Mutations of a minibinder against Cmr5

The target is the CRISPR type III-B/RAMP module-associated protein Cmr5 from Chloroflexota.

Target sequence: MSTRQTQEQERAAQAWKDVRDDVKGKKEFASEYKALAASAPADIQTNGLGQTLAFWLSKGKGEHKTLYRHLSTWVVQKMGQGDDLLRWITQTDSTRYRQATVESLAFLGWLKRFAQAEL

Starting binder sequence: MKGLTKEEIFEKAFESFQKRKENPKDPKIIEEHRQLTKLFNEALAIITVKELEKIMKKLKKKFQ

A model of the two together, with the target as the first chain:
């Protein structure tokens, strides 16, 4: 137990890979992703996880699709079920929905930090 | 005022989401968005996966 990664370290490692591998170096796309990631925690806190996710999917632009994929892939993995976060939300109870919201905010905190540092 | 379908609520919520991002200090837009967000969350709590997929398919065509 003395050398194990914490949950924050796991979030940070994946968020770094996501930004580095899918976004960094892509000029205007990276700028758009950075702006979206910067607003995402506040959007979720104000409007809820479900509305924010559905809004991103409705826009369908590259940066919205990419941020949705990063968040959805991570959170459904952590919740242990499903392959799509918004769909999973409509099938889950309020306790698990709140857990997914907390996890989403924690992971987005790292995406925002790395986007600000690297993009 | 009441009587909006789930699809209409989603559509209006997405429009107001965008309006608020474009007008972050307009109190009328802020309040309109808050009201639509409450309706959206109520709809989301009872929506089936089948309804969600149908609505999102339609609205992606409209908003893309």
């Amino acid at each position: 137990m003395s050398t194990r990664q914490t949950q924050e370290q796991e979030r940070a490692a994946q968020a770094w890979k996501d930004v580095r591998d899918d976004v960094k170096g892509k000029k205007e796309f990276a700028s758009e992703y950075k702006a979206l990631a910067a607003s995402a925690p506040a959007d979720i806190q104000t409007n809820g996880l479900g509305q924010t996710l559905a809004f991103w999917l409705s826009k369908g632009k590259g940066e919205h699709k990419t941020l949705y994929r990063h968040l959805s892939t991570w959170v459904v993995q952590k919740m242990g079920q499903g392959d799509d976060l918004l769909r999973w939300i409509t099938q889950t109870d309020s306790t698990r929905y709140r857990q997914a919201t907390v996890e989403s905010l924690a992971f987005l905190g790292w995406l925002k930090r790395f986007a600000q540092a690297e993009l | 005022m009441k009587g909006l379908t789930k699809e209409e609520i989603f559509e209006k919520a997405f429009e107001s989401f965008q309006k608020r991002k474009e007008n972050p200090k307009d109190p009328k837009i802020i309040e309109e968005h808050r009201q639509l967000t409450k309706l959206f969350n109520e709809a989301l709590a009872i929506i089936t996966v089948k309804e969600l997929e149908k609505i999102m398919k339609k609205l992606k065509k409209k908003f893309q």

All structures and binding outcomes described here are computed, and none rests on an experimental measurement.

Trial 1 introduces F17Y in the binder's first helix, where Phe17 lies against target residues Asp43, Asn47, Gln51, Thr52 and Phe55. The mutation is predicted to be neutral, and the starting design remains the current lead. Tyr17 gains a hydrogen bond to Asp43 but loses Thr52. The new bond may do little more than repay the cost of taking a hydroxyl out of water.

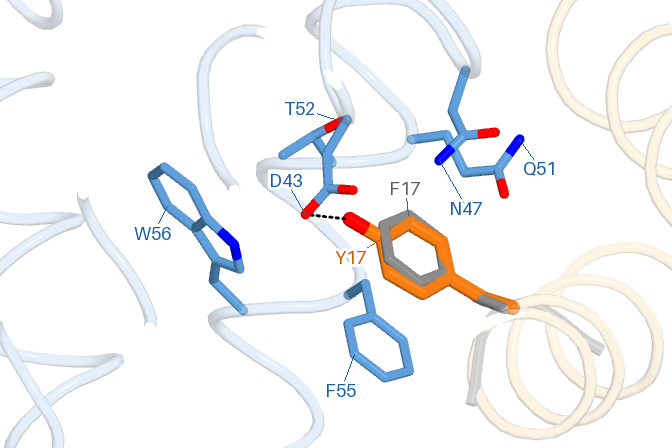
F17Y near target Asp43, Asn47, Gln51, Thr52 and Phe55, with the old side chain gray, the new one orange and target residues blue. Only one of the repeated predictions is pictured each time, with dashes for its possible hydrogen bonds; the text goes by what most predictions agree on, which may be fewer bonds.

Trial 2 makes F40I in the second helix, replacing a ring that rests on target Gly50 and Gln51. The variant scores far below the current lead and has no reliably modelled binding mode. Glycine leaves the target's backbone exposed, and a flat ring probably covers it better than a shorter, branched side chain.

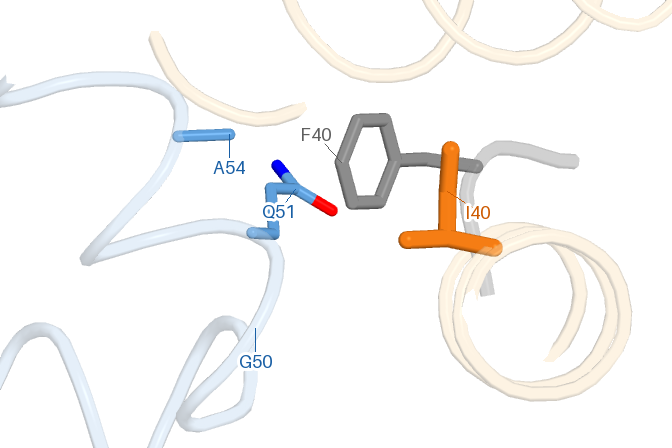
F40I with target Gly50, Gln51 and Ala54.

In trial 3, A45P changes a second-helix alanine that has no consistent contact with the target. The calculation strongly favors the variant, which becomes the current lead. Pro45 only grazes target Thr90, but binder Phe40 now reaches target Ala54, binder Phe14 trades Ala54 for Lys59, and binder Phe63 leaves Ser58. Proline restricts the backbone, so it may help set the end of the helix and seat the other side chains.

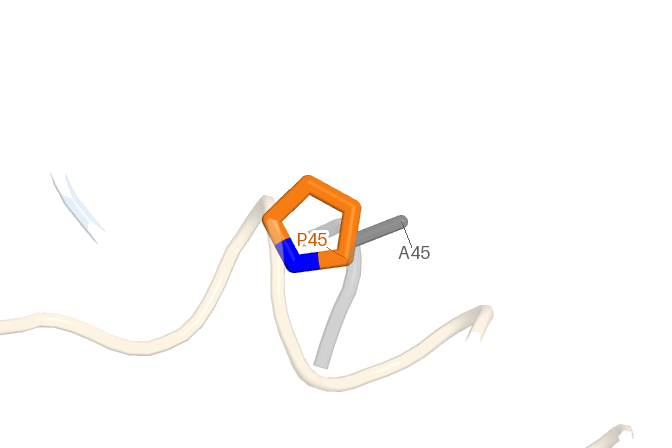
A45P, with no target residue close enough to be drawn.

Trial 4 applies I47F to the loop between the second and third helices, where Ile47 contacts target Thr90. Predicted affinity is much lower, and the placement of the binder is uncertain. The larger ring may not fit the space that isoleucine occupies.

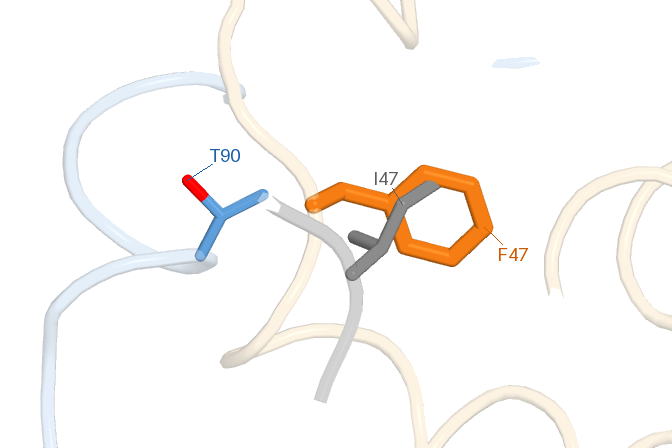
I47F beside target Thr90.

Trial 5, T37S, alters a second-helix threonine that hydrogen-bonds to target Gln51. The result is markedly inferior by the score. Ser37 keeps that bond, but binder Phe17 loses target Thr52 and binder Phe40 loses Ala54, amid other shifts that include a new hydrogen bond from binder Asn41 to the backbone of target Asn47. Threonine's methyl group may help hold the local packing in place.

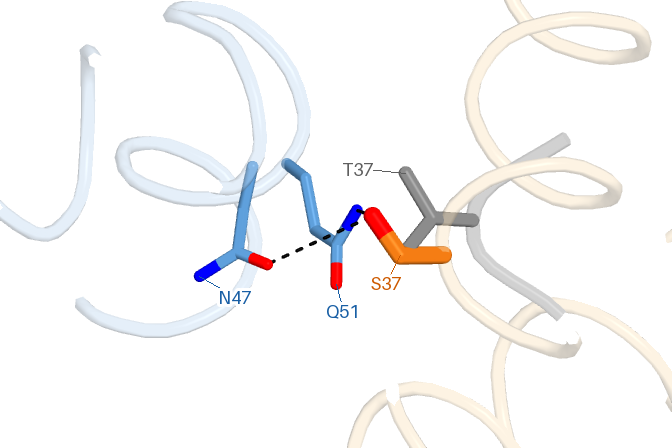
T37S with target Asn47 and Gln51.

Trial 6 places K60W in the third helix, where Lys60 sits near the like charge of target Lys65. The mutation is predicted to be strongly deleterious, and no dependable complex emerges. Any relief of repulsion is perhaps outweighed by the bulk of tryptophan.

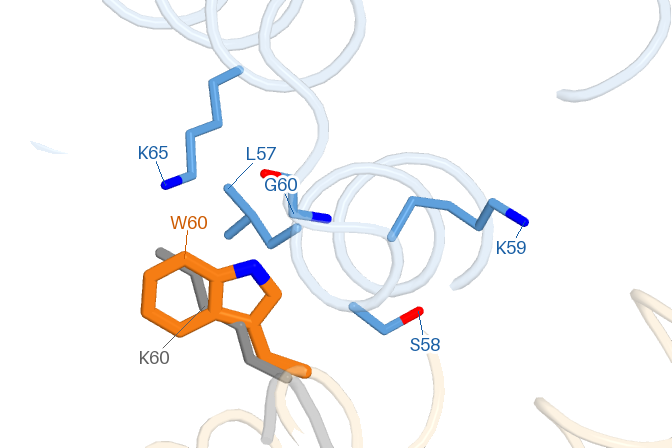
K60W near target Leu57, Ser58, Gly60 and Lys65.

Trial 7 concerns V49E, at a third-helix valine nestled against target Arg87 and Gln91. The variant scores below the current lead. Glu49 still lies against Arg87 and forms a salt bridge with it, but loses Gln91; binder Gln18 also loses target Phe55, and binder Phe40 loses Ala54. An exposed ion pair apparently does not make up for the fit of a compact nonpolar side chain.

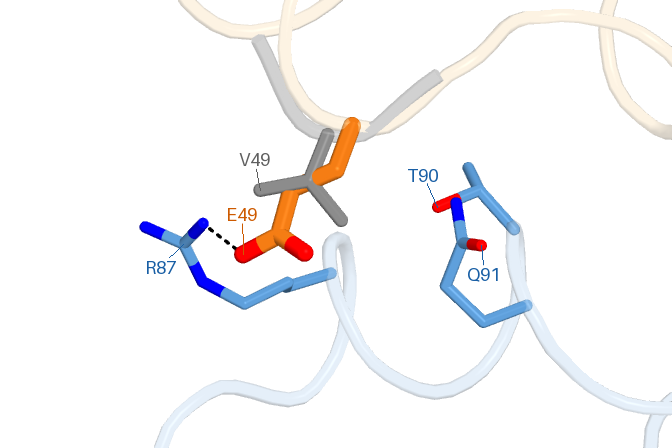
V49E with target Arg87, Thr90 and Gln91.

In trial 8, L52Y replaces a third-helix leucine that touches target Leu86 and Arg87. The calculation heavily disfavors it and cannot place the binder with confidence. Tyrosine is longer and has a polar tip, which probably suits this leucine-to-leucine contact poorly.

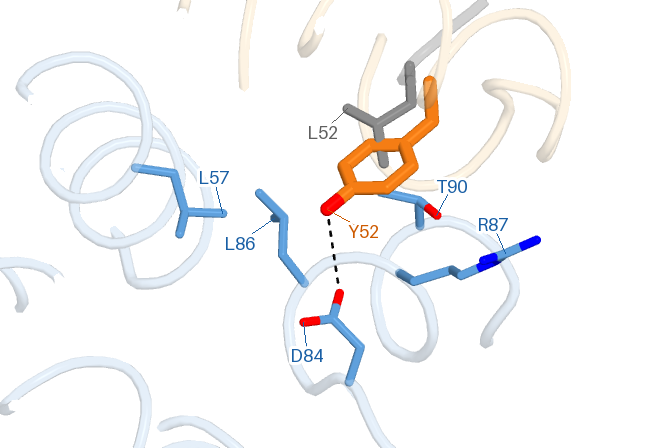
L52Y near target Leu57, Leu86, Arg87 and Thr90.

Trial 9 makes E53R at the third-helix glutamate that forms a salt bridge with target Arg87. Predicted affinity falls steeply, and the binding geometry is left undetermined. The likely cause is that an attractive pair becomes two facing positive charges.

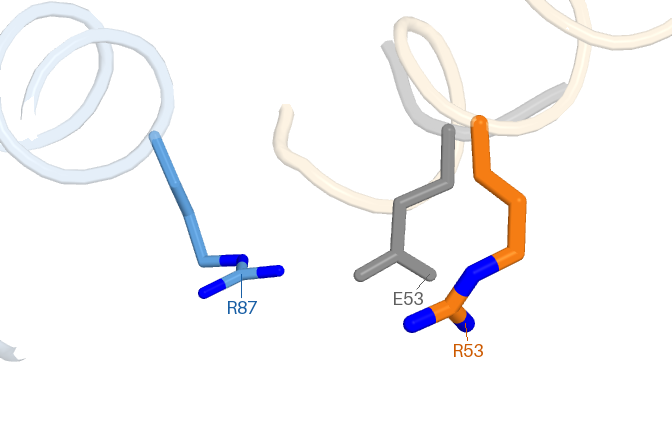
E53R, laid onto the earlier design's pose, with target Arg87.

Trial 10 tests T37I, again at the threonine hydrogen-bonded to target Gln51. This variant scores far below the current lead, with no trustworthy model of the complex. Isoleucine keeps the branching but is larger and lacks the hydroxyl. Together with the serine result, this suggests that the site needs both threonine's shape and its hydrogen bond.

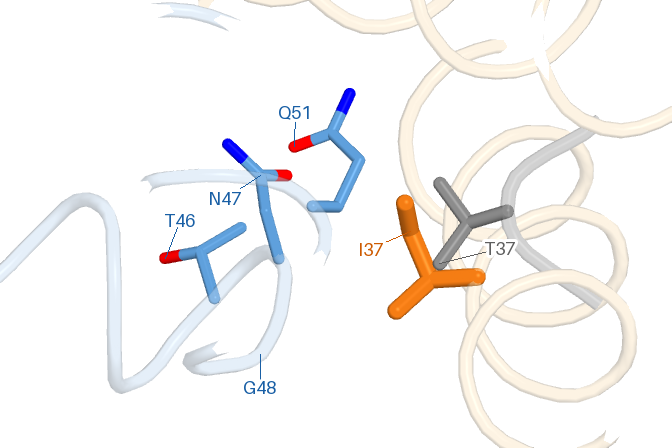
T37I near target Thr46, Asn47 and Gln51.

Trial 11 puts V49R at the valine that contacts target Arg87 and Gln91. It is greatly inferior by the score, and its docking is uncertain. Like glutamate, arginine gives up the compact nonpolar shape, and probable repulsion from Arg87 would explain the heavier penalty.

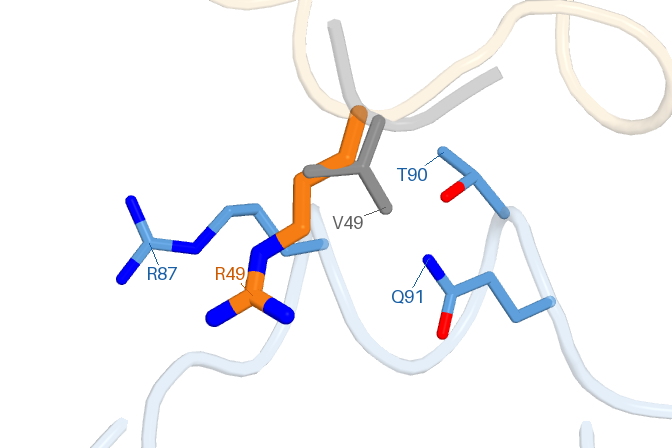
V49R with target Arg87, Thr90 and Gln91.

Trial 12 introduces F40Y, at the ring that now covers target Gly50, Gln51 and Ala54. The mutation is predicted to be highly deleterious, leaving no well-defined binding mode. The added hydroxyl may lack room or a bonding partner. Given the isoleucine result, the site seems to select phenylalanine quite narrowly.

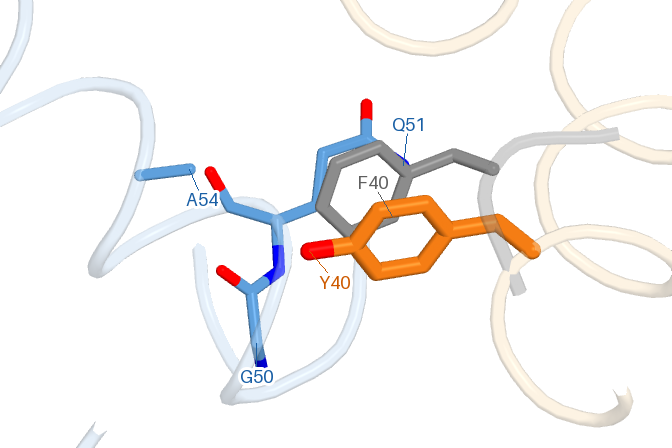
F40Y with target Gly50, Gln51 and Ala54.

In trial 13, Q64L changes the binder's C-terminal residue, which only brushes target Ser58, Lys59, Gly60 and Lys61. Predicted affinity is far lower, and the complex is not modelled reliably. Leucine may be ill suited to this polar edge, but such faint contacts do not explain the size of the loss.

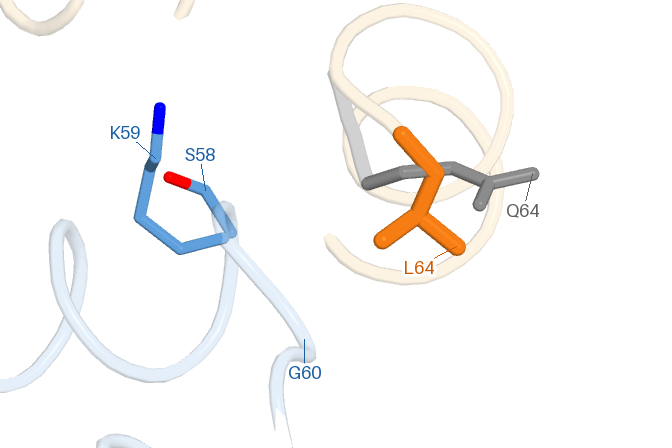
Q64L near target Ser58, Lys59 and Gly60.

Trial 14 makes K60V, at the lysine close to target Lys65. The calculation disfavors the variant. Val60 rests on target Ser58, as does binder Phe63, while binder Phe14 moves from target Lys59 back to Ala54 and binder Phe40 loses Ala54. Removing the charge is evidently not enough, and a branched nonpolar group may nudge the binder out of its preferred seat.

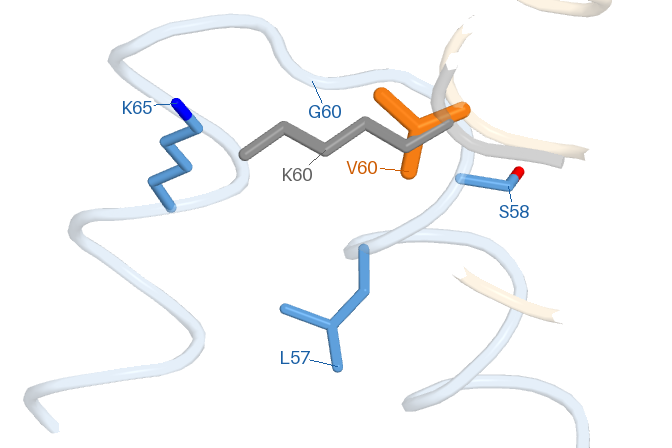
K60V with target Leu57, Ser58, Gly60 and Lys65.

Trial 15 makes K60S, at the same lysine near target Lys65. The variant is superior by the score and becomes the current lead, retaining A45P. Ser60 only skims target Leu57, Ser58 and Gly60. Binder Gln64 now lies against Gly60 and hydrogen-bonds to its backbone, while binder His33 loses its packing on target Asn47. Serine plausibly removes the repulsion without the nonpolar bulk of valine or tryptophan, letting the binder's tail settle.

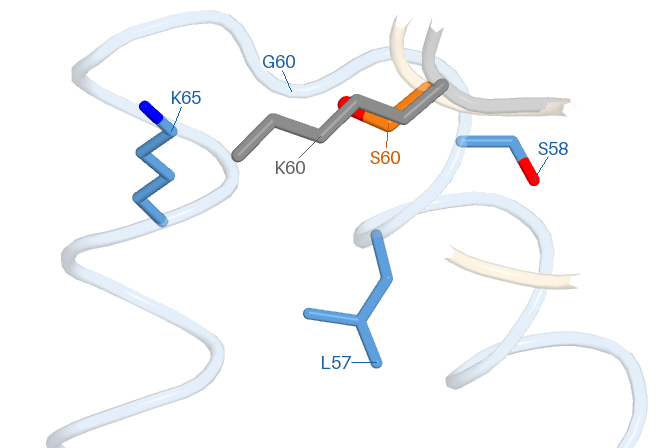
K60S with target Leu57, Ser58, Gly60 and Lys65.

Trial 16 applies N41Q to a second-helix asparagine with no persistent target contact. The variant scores far below the current lead. Gln41 makes only glancing contact with target Asn47 and Gly48, while binder Met56 loses target Leu86 and binder Gln64 loses its hydrogen bond to Gly60. The longer side chain may tilt the binder, disturbing distant contacts.

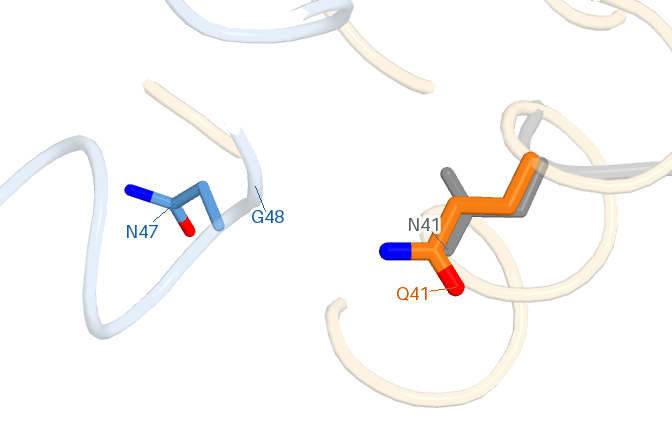
N41Q near target Asn47 and Gly48.

Trial 17 tests T37S on the Ser60 background, where Thr37 both hydrogen-bonds to and packs against target Gln51. Predicted affinity is much lower. Ser37 preserves the bond but not the packing, and binder His33 regains its packing on target Asn47. The result again points to a role for the methyl group.

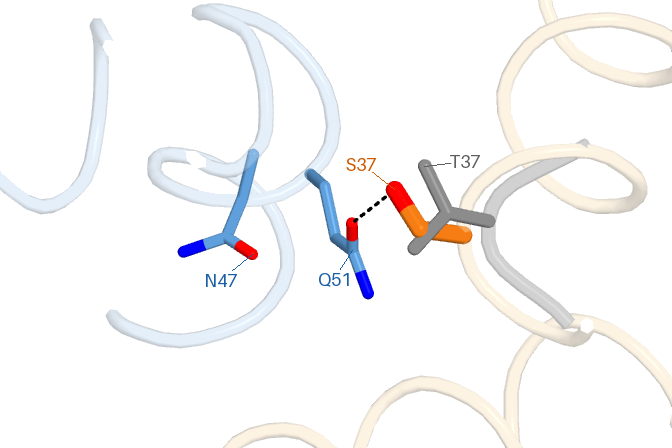
T37S on the Ser60 background, with target Asn47 and Gln51.

In trial 18, H33F replaces a second-helix histidine that hydrogen-bonds to target Asn47. The calculation strongly disfavors it and finds no convincing placement for the binder. Phenylalanine keeps a ring but cannot form that bond, which probably accounts for the loss.

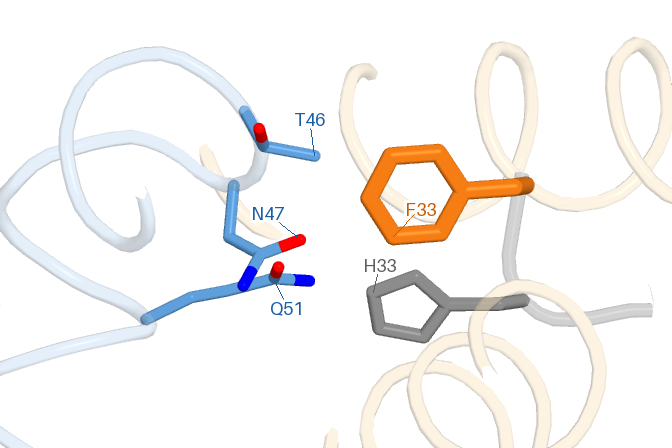
H33F near target Thr46, Asn47 and Gln51.

The best design overall is A45P+K60S, which scores far above the starting design and has a confidently predicted interface.

Final binder sequence: MKGLTKEEIFEKAFESFQKRKENPKDPKIIEEHRQLTKLFNEALPIITVKELEKIMKKLSKKFQ

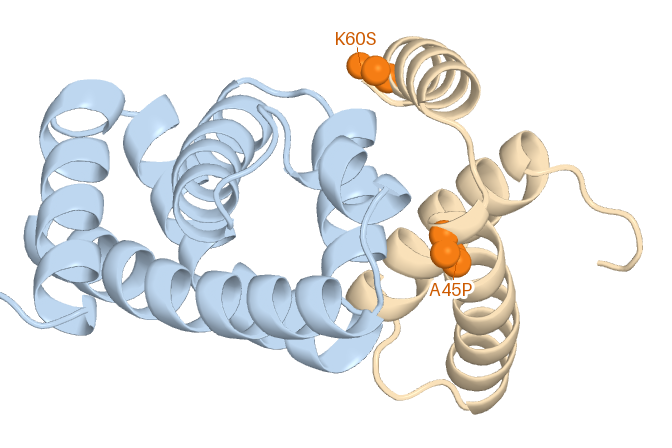
The final complex, with the target pale blue, the binder pale orange and the side chains changed by A45P+K60S as orange spheres.

The predictions favor a binder that covers the target's helical surface from Gly50 to Ser58 with closely fitted nonpolar groups, supplied here by Phe14, Phe17, Phe40 and Met56. Binder position 40 prefers phenylalanine to isoleucine or tyrosine, whereas position 17 tolerates tyrosine. The target patch from Leu86 to Gln91 is met by aliphatic binder residues Leu44, Ile47, Val49 and Leu52; the aromatic replacements tried at 47 and 52, and either charge at 49, are disfavored.

The modelled polar anchors pair binder Lys21 with target Asp43, His33 with Asn47, Thr37 with Gln51, Glu53 with Arg87, and Gln64 with the backbone of Gly60. The calculation favors keeping a hydrogen-bonding side chain at binder positions 33 and 64, threonine itself at 37 and an acid at 53. Among positions with little direct contact, it prefers proline at 45, asparagine over glutamine at 41, and a small, uncharged polar residue at 60. It argues against positive charge facing target Arg87 or Lys65, and against accepting a new hydrogen bond or salt bridge at the cost of existing packing.